The target was a YtkA-like domain-containing protein from Ferroacidibacillus organovorans.

Target sequence: MMRDVKLQSILSIALVMSGLLGCGNFQDALPSAVPAQKEGIRVTLLRFPAKLYELRWVRVRISVRLPSEMRRTQIQSVRVRATMLGMSMPAVEAVMRPVAPERYEGDVLFTMRGRWTIHFLLAIRGALYEQSDSIEVHS

Starting minibinder: PISPEEYDRRLDETLNGDPELRAYLARMRTLLAQMWALHDQGKTESPEYKRVAAEYKSVARQYVARRAKVKAEFEKEMALLQ

Here is the predicted structure of the unmutated complex.
């Protein structure tokens, strides 16, 4: 019997980390990703703590609503990646697991106080879609 | 005059080329993977997790201090070129 999904996520993060850096900022380092909002895909961050603290694990929960054109389309994978603004800290990334229809969750560790961008990466029909949000992490 | 984009590109090249910064980042990645593994085992309250997290915090502080120093030297050099 295989280990749980989180062990697979850790190995995937290590494999991908060095290959995604490009000439631009973190958002531009993923040139194959399409902004999810441009395609009518809605990613909503659910029940997020009012304050986040460095080096404390956070359960991230999202809902994903597909447009009517994509009705009955299966989402192949959902990943969360967090990157710090203005500082080249190691990015953190995890595979988010489905927990209900249109609901996903994953655990993230924000490693330093400051502003972070959290990215949600959706693989749908072989294409990659991205939506991001800004969050503040406290000491 | 250098565009803001070219300035940032050169700054990134300088930071990425610093061997001390690369060593700190490599150590932080190793410690982060250890914290993730211990989290998956339900061991975030263990002495082992606490030691790894404390080391990560220490290395991260050293990284930030070194990065600020390298950036300051870069800014001085760029000002001299103007």
């Amino acid at each position: 019997m295989m280990r749980d999904v989180k062990l697979q996520s850790i190995l995937s993060i290590a494999l991908v980390m060095s290959g995604l850096l490009g000439c631009g900022n973190f958002q531009d380092a993923l040139p194959s990703a399409v902004p999810a909002q441009k395609e009518g895909i809605r990613v909503t961050l659910l029940r997020f703590p009012a304050k986040l603290y460095e080096l404390r694990w956070v359960r991230v929960r999202i809902s994903v609503r597909l447009p009517s054109e994509m009705r009955r389309t299966q989402i192949q994978s959902v990943r969360v990646r967090a990157t710090m603004l203005g500082m080249s800290m190691p990015a953190v990334e995890a595979v988010m697991r489905p927990v209900a229809p249109e609901r996903y969750e994953g655990d993230v560790l924000f490693t330093m106080r400051g502003r972070w961008t959290i990215h949600f990466l959706l693989a749908i029909r072989g294409a990659l879609y991205e939506q991001s949000d800004s969050i503040e992490v406290h000491s | 005059p250098i565009s803001p984009e070219e300035y940032d590109r050169r700054l990134d090249e300088t930071l990425n080329g610093d061997p001390e910064l690369r060593a700190y980042l490599a150590r932080m990645r190793t410690l982060l993977a250890q914290m993730w593994a211990l989290h998956d085992q339900g061991k975030t309250e263990s002495p082992e997790y606490k030691r790894v997290a404390a080391e990560y915090k220490s290395v991260a502080r050293q990284y930030v201090a070194r990065r600020a120093k390298v950036k300051a030297e870069f800014e001085k050099e760029m000002a001299l070129l103007q």

All structures and changes in binding described here came from computational prediction, and none was observed experimentally.

The first mutant combined p.Arg29Val and p.His39Asn in the binder's second helix, where Arg29 rested against target Pro90 and His39 against target Trp57 and Asp107. The pair was predicted to be severely damaging. No reliable binding position emerged. Losing the histidine ring beside Trp57 may have mattered, but the two effects could not be separated.

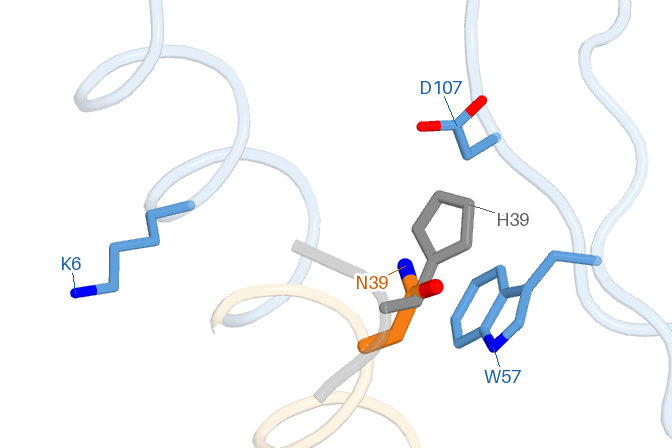
Binder p.His39Asn near target Trp57 and Asp107, with the old side chain gray, the new one orange and target residues blue. In every panel, a dashed line is a polar contact in that particular model; the discussion ignores those that don't recur across predictions.

Also in helix 2, p.Leu25Met and p.Leu32Ile replaced a leucine that grazed target Ser88 and Pro90 and another that met Val92. This mutant was predicted to be very damaging. The binder moved: both new residues touched Pro90, Ile32 traded Val92 for Thr111, and binder Trp36 lost target Ala94. Isoleucine branches closer to the backbone, which perhaps spoiled the fit.

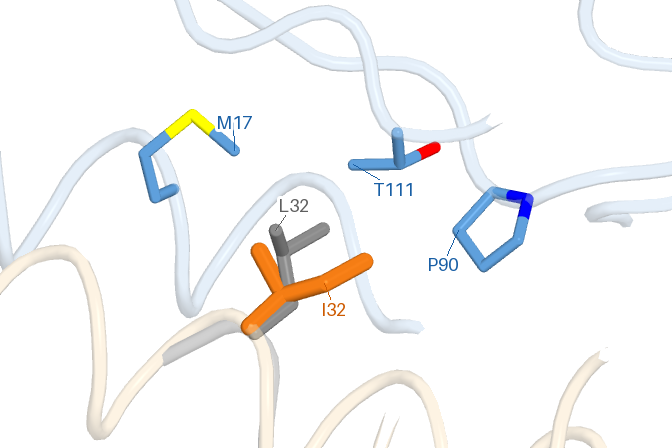
p.Leu32Ile near target Pro90 and Thr111, with the old binder overlaid on the new pose.

Helix 3 received p.Tyr56Glu, p.Tyr63Phe and p.Arg67Thr together. Tyr56 had touched target Leu55 and hydrogen-bonded to Thr111, Tyr63 had touched Met87 and Met89 and bonded to the Ser88 backbone, and Arg67 had lain against Met87. The predicted effect was severely damaging, with no dependable complex. Burying glutamate beside Leu55 was one plausible cost among several.

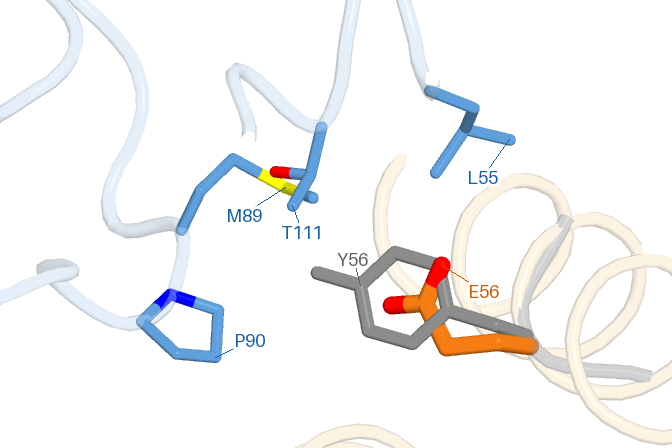
p.Tyr56Glu overlaid on the earlier pose, near target Leu55 and Thr111.

The substitution p.Val64Lys changed a helix 3 residue touching target Met87 and Met112. It was predicted to be tolerated, with no real gain, so the starting design remained the incumbent. Lysine kept Met112 and approached the like-charged target Arg113. Its hydrocarbon stem presumably stood in for valine.

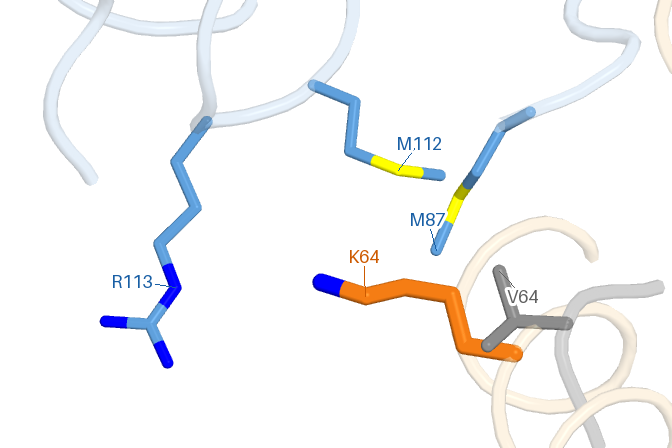
p.Val64Lys with target Met87, Met112 and Arg113.

In the same helix, p.Ala60Phe enlarged a residue that only brushed target Met89. This was predicted to be highly damaging. The binder could not be placed convincingly, suggesting that a broad, rigid ring did not fit there.

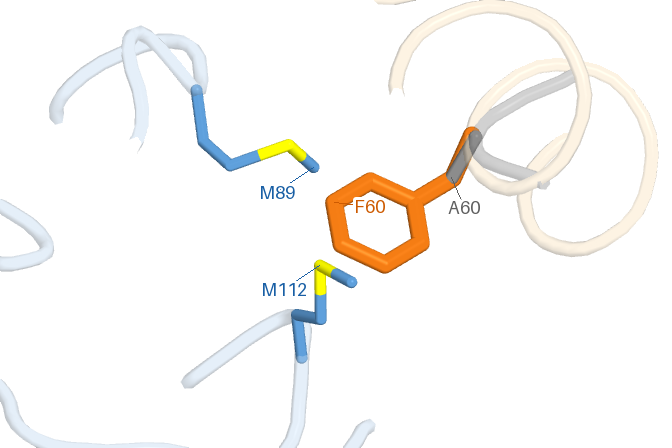
p.Ala60Phe overlaid on the earlier pose, beside target Met89 and Met112.

Tyr49, also in helix 3, hydrogen-bonded to target Trp57 and was replaced by p.Tyr49Arg. The substitution was predicted to be severely damaging and left no trustworthy complex. A flexible cation was apparently a poor substitute for the aromatic ring.

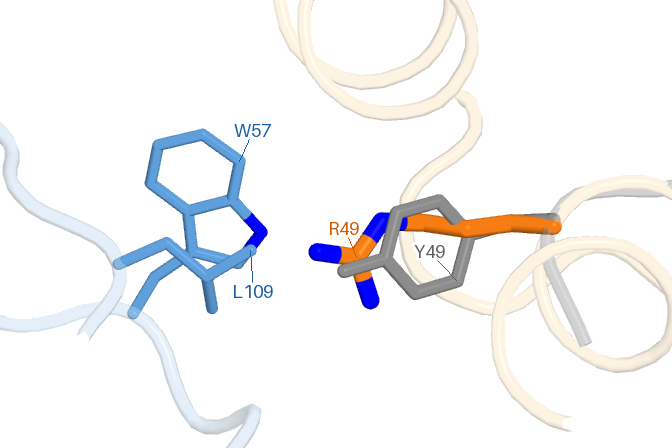
p.Tyr49Arg overlaid on the earlier pose, near target Trp57 and Leu109.

With p.Trp36Gln, helix 2 gave up a large ring touching target Trp57, Ala94 and Asp107. The change was predicted to be advantageous, and this mutant became the incumbent. Gln36 kept only Trp57, and the binder settled differently. The tryptophan may have obstructed a better seating despite its extra contacts.

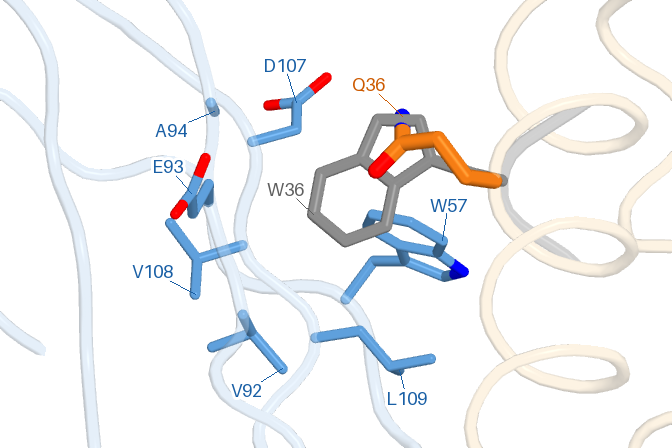
p.Trp36Gln with target Trp57, Ala94 and Asp107.

Next came p.Leu25Ile, p.Gln36Leu and p.Tyr56Thr. In the incumbent, Leu25 touched target Ser88, Gln36 touched Trp57, and Tyr56 met Leu55 and Thr111. Together they were predicted to be very damaging. Ile25 and Leu36 kept the same partners, whereas Thr56 held Leu55 but lost Thr111. That made the shortened residue 56 a likely, though unproven, culprit.

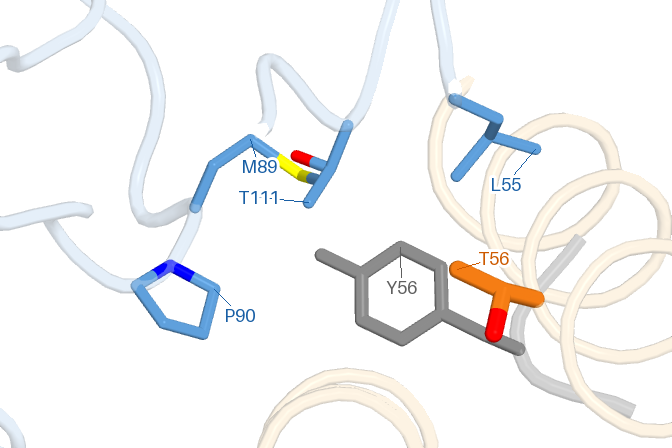
p.Tyr56Thr with target Leu55 and Thr111.

The substitution p.Tyr49Trp removed the hydroxyl that bonded to target Trp57. It was predicted to be tolerated, without displacing the incumbent. Trp49 lay against Trp57 and Leu109, and binder Thr44 also reached Trp57. Given the arginine result, aromatic bulk seemed more important here than that particular hydrogen bond.

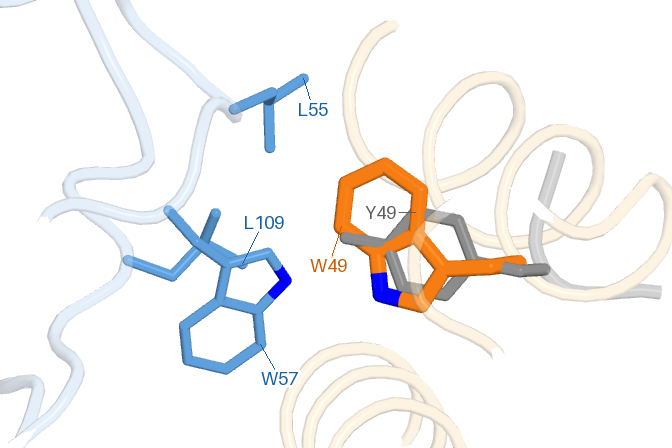
p.Tyr49Trp near target Trp57 and Leu109, with the old binder overlaid on the new pose.

Another mutant paired p.Arg29Ala, opposite target Pro90, with p.Tyr56His, opposite Leu55 and Thr111. Predicted to be advantageous, it took over as incumbent. Ala29 still touched Pro90, and His56 kept both neighbors without the Thr111 hydrogen bond. Smaller side chains may have let the helices sit more comfortably, although neither substitution was tested alone.

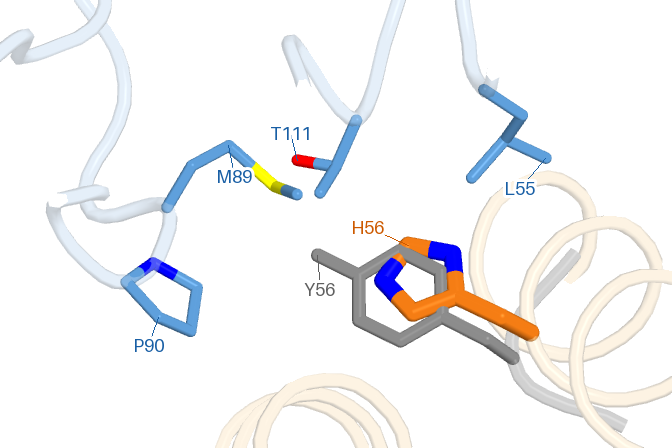
p.Tyr56His with target Leu55 and Thr111.

Arg67 now hydrogen-bonded to the backbone of target Gly86, and p.Arg67His shortened it. The substitution was predicted to be damaging. His67 and binder Tyr63 both touched target Met87, but the Gly86 bond was gone. Lost reach or an awkwardly fitting ring could have been responsible.

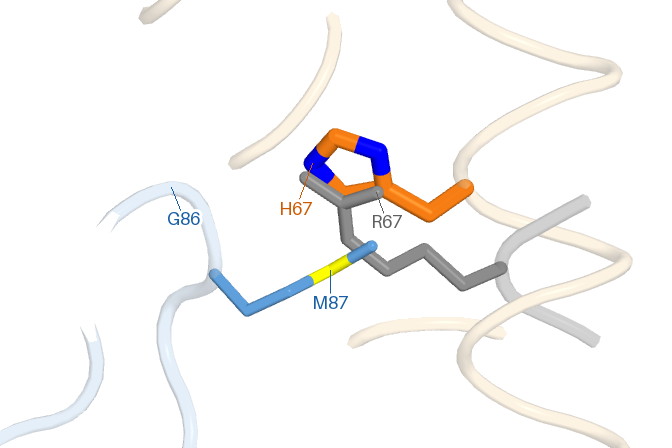
p.Arg67His with target Gly86 and Met87.

The mutant carrying p.Ala60Arg lengthened a residue that just grazed target Met112. It was predicted to be tolerated but no better, and was not retained. Arg60 formed a salt bridge with target Glu54, bonded to the Thr111 backbone and lay along Met89 and Met112, while binder Met35 lost target Leu55. Arginine could probably bend where phenylalanine could not, though its new contacts brought no net benefit.

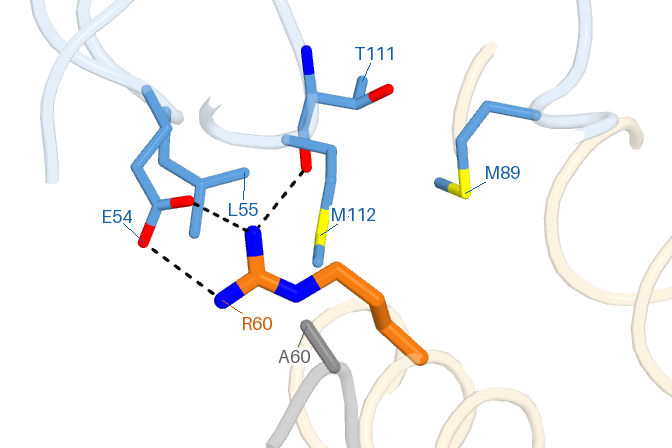
p.Ala60Arg with target Glu54, Met89, Thr111 and Met112.

The substitutions p.Ala29Met and p.Gln36Tyr enlarged the residues facing target Pro90 and Trp57, respectively. The combination was predicted to be damaging. Both contacts survived, and Tyr36 added a hydrogen bond to the target Leu109 backbone. The contacts did not explain the decline, but renewed crowding was plausible.

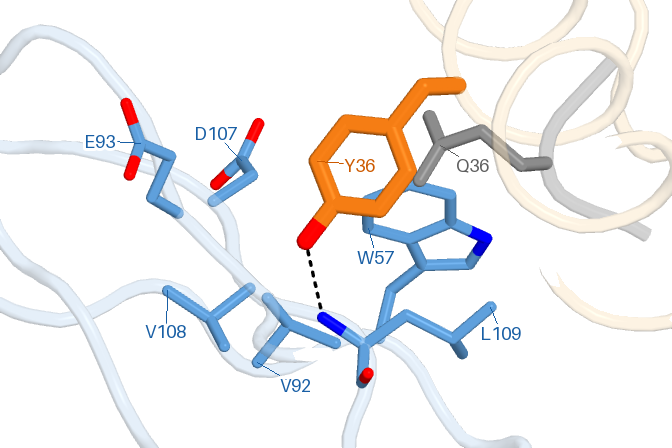
p.Gln36Tyr with target Trp57 and Leu109.

One mutant brought together p.Met28Leu, p.Ala53Leu and p.Ala60Arg. Met28 in helix 2 had touched target Met89, while Ala53 and Ala60 in helix 3 had merely skimmed Leu55 and Met112. The trio was predicted to be advantageous and became the incumbent. Leu28 spanned Met89 and Pro90, Leu53 met Leu55 as binder Met35 left it, and Arg60 repeated its earlier interactions. Since Arg60 alone had been neutral, the gain probably required added hydrophobic packing from one or both leucines.

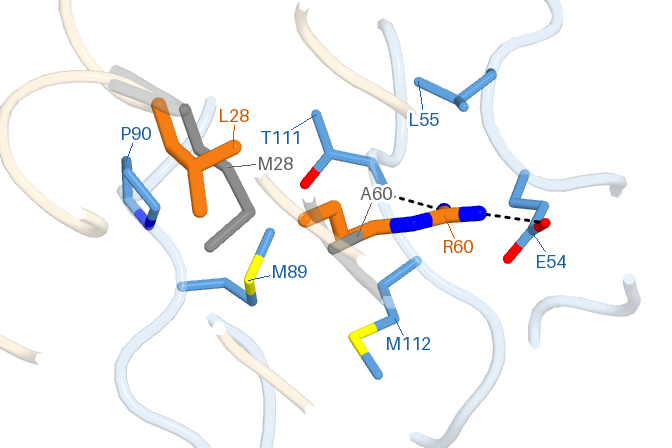
p.Ala60Arg and p.Met28Leu with target Glu54, Met89, Pro90 and Met112.

Around target Trp57, p.His39Tyr and p.Tyr49Gln replaced the histidine that also touched Asp107 and the hydrogen-bonding tyrosine. These were predicted to be damaging. Tyr39 kept both partners and gained a hydrogen bond to Asp107, but Gln49 scarcely reached Trp57. Losing the ring at 49 may have outweighed the new bond.

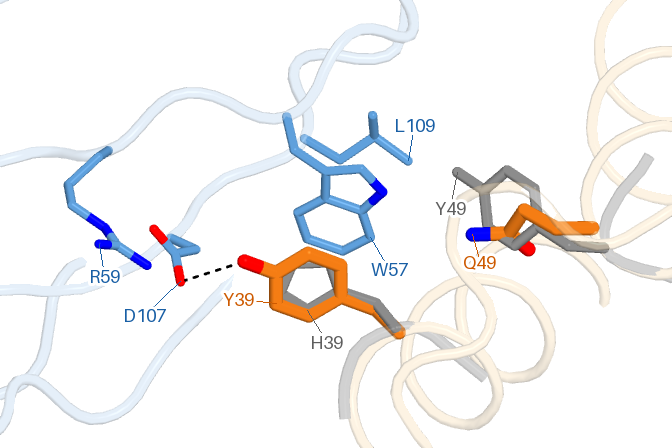
p.His39Tyr and p.Tyr49Gln with target Trp57 and Asp107.

Three leucines changed in p.Leu25Gln, p.Leu28Phe and p.Leu53Ala: Leu25 had touched target Ser88, Leu28 had met Met89 and Pro90, and Leu53 had covered Leu55. The result was predicted to be heavily damaging. Gln25 bonded to the Ser88 backbone and Phe28 kept its partners, but Ala53 lost steady contact. Binder Ala29 also left Pro90, and Arg60 left Met89, suggesting a general loosening of the hydrophobic fit.

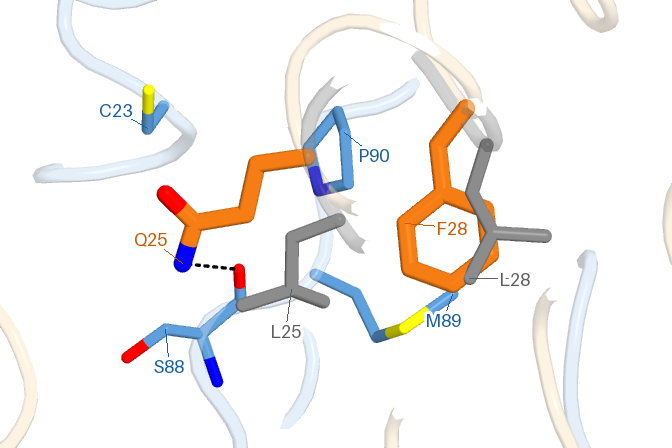
p.Leu25Gln and p.Leu28Phe with target Ser88, Met89 and Pro90.

The substitutions p.Ala29Phe, p.Leu32Met and p.Arg67Gln altered residues contacting target Pro90, Val92, and Gly86 with Met87, respectively. This mutant was predicted to be damaging. The binder repositioned, with Phe29 against target Val16, Met32 against Thr111 and Gln67 against Ser88, while binder Leu25 and Leu28 lost their hold on the Ser88–Pro90 loop. Bulk at 29 may have pushed helix 2 away.

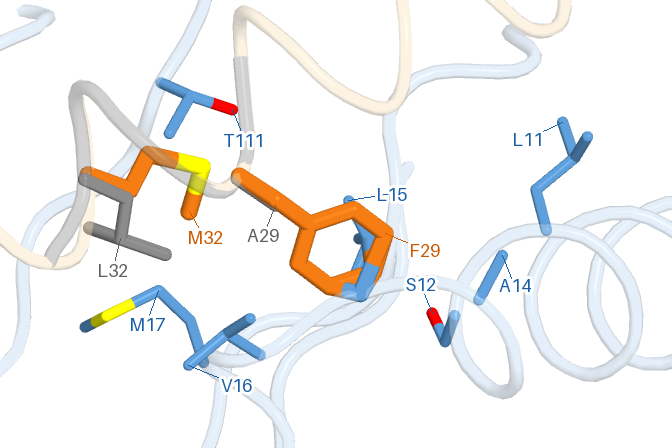
p.Leu32Met and p.Ala29Phe near target Val16 and Thr111, with the old binder overlaid on the new pose.

In another mutant, p.Glu13Gln in helix 1 and p.Asp40Ala in helix 2 changed residues without lasting target contacts, while p.Arg67Asn changed the one touching target Gly86 and Met87. The set was predicted to be tolerated, and the incumbent stayed. Gln13 and Ala40 remained uninvolved, and Asn67 kept only Met87. Binder Tyr63 gained Met87 and a hydrogen bond to the target Ser88 backbone, perhaps compensating for the lost Gly86 bond.

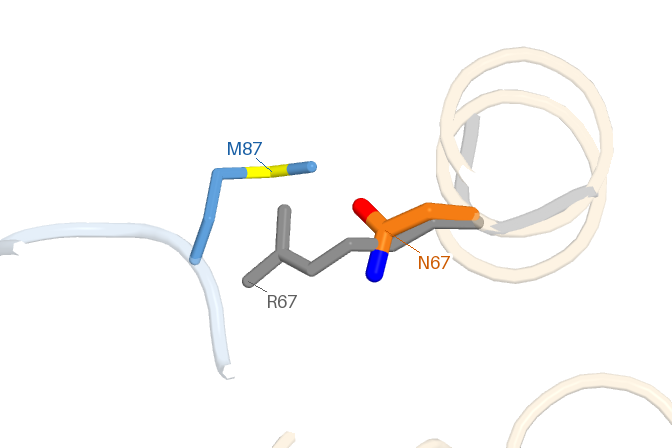
p.Arg67Asn beside target Met87, with the old binder overlaid on the new pose.

The combination of p.His39Phe, p.Arg60Tyr and p.Tyr63Leu replaced His39 at target Trp57 and Asp107, Arg60 at Glu54, Met89, Thr111 and Met112, and Tyr63 at Met89. It was predicted to be severely damaging, with no credible binding arrangement. A ring at 60 echoed the earlier phenylalanine result, although the other substitutions could have contributed.

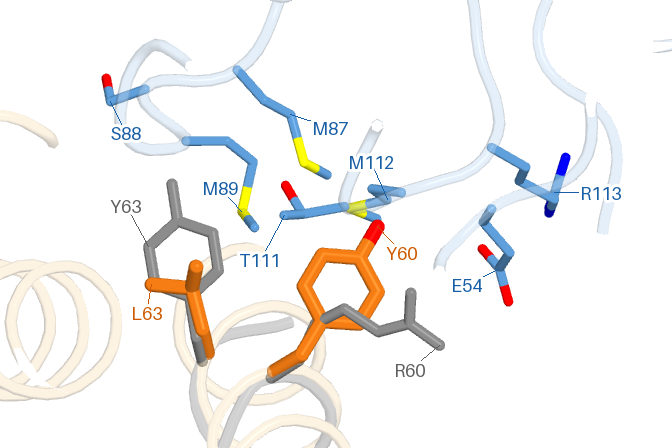
p.Arg60Tyr and p.Tyr63Leu overlaid on the earlier pose, near target Glu54, Met89 and Met112.

The best design overall carried p.Met28Leu, p.Arg29Ala, p.Trp36Gln, p.Ala53Leu, p.Tyr56His and p.Ala60Arg. It was predicted to be strongly advantageous relative to the start, with a confidently modelled interface.

Final sequence: PISPEEYDRRLDETLNGDPELRAYLARLATLLAQMQALHDQGKTESPEYKRVLAEHKSVRRQYVARRAKVKAEFEKEMALLQ

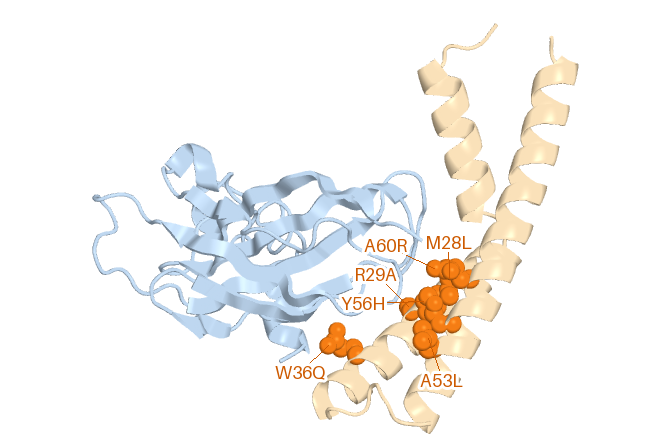
The whole final complex, with the target pale blue, the binder pale orange and the changed side chains as orange spheres.

For this target, the predictions favored close hydrophobic fit over sheer size or extra hydrogen bonds. On helix 2, that meant leucines at 25, 28 and 32 along target Ser88, Met89, Pro90 and Val92, with a small alanine at 29 and Met35 against target Leu109. Around target Trp57, they favored glutamine over tryptophan at 36, histidine at 39, and tyrosine or tryptophan at 49.

On helix 3, the preferred set was Leu53 against target Leu55, His56 against Thr111, a flexible Arg60 reaching Glu54, and Tyr63 against Met89. Position 64 accepted lysine, and 67 accepted asparagine alongside other changes.

The clearest things to avoid were phenylalanine at 60, arginine at 49 and histidine at 67. Bulk at 29, glutamate or threonine at 56, and replacements at 32, 39 or 63 also fared poorly in the predictions, but only in combinations, so those cautions were less certain.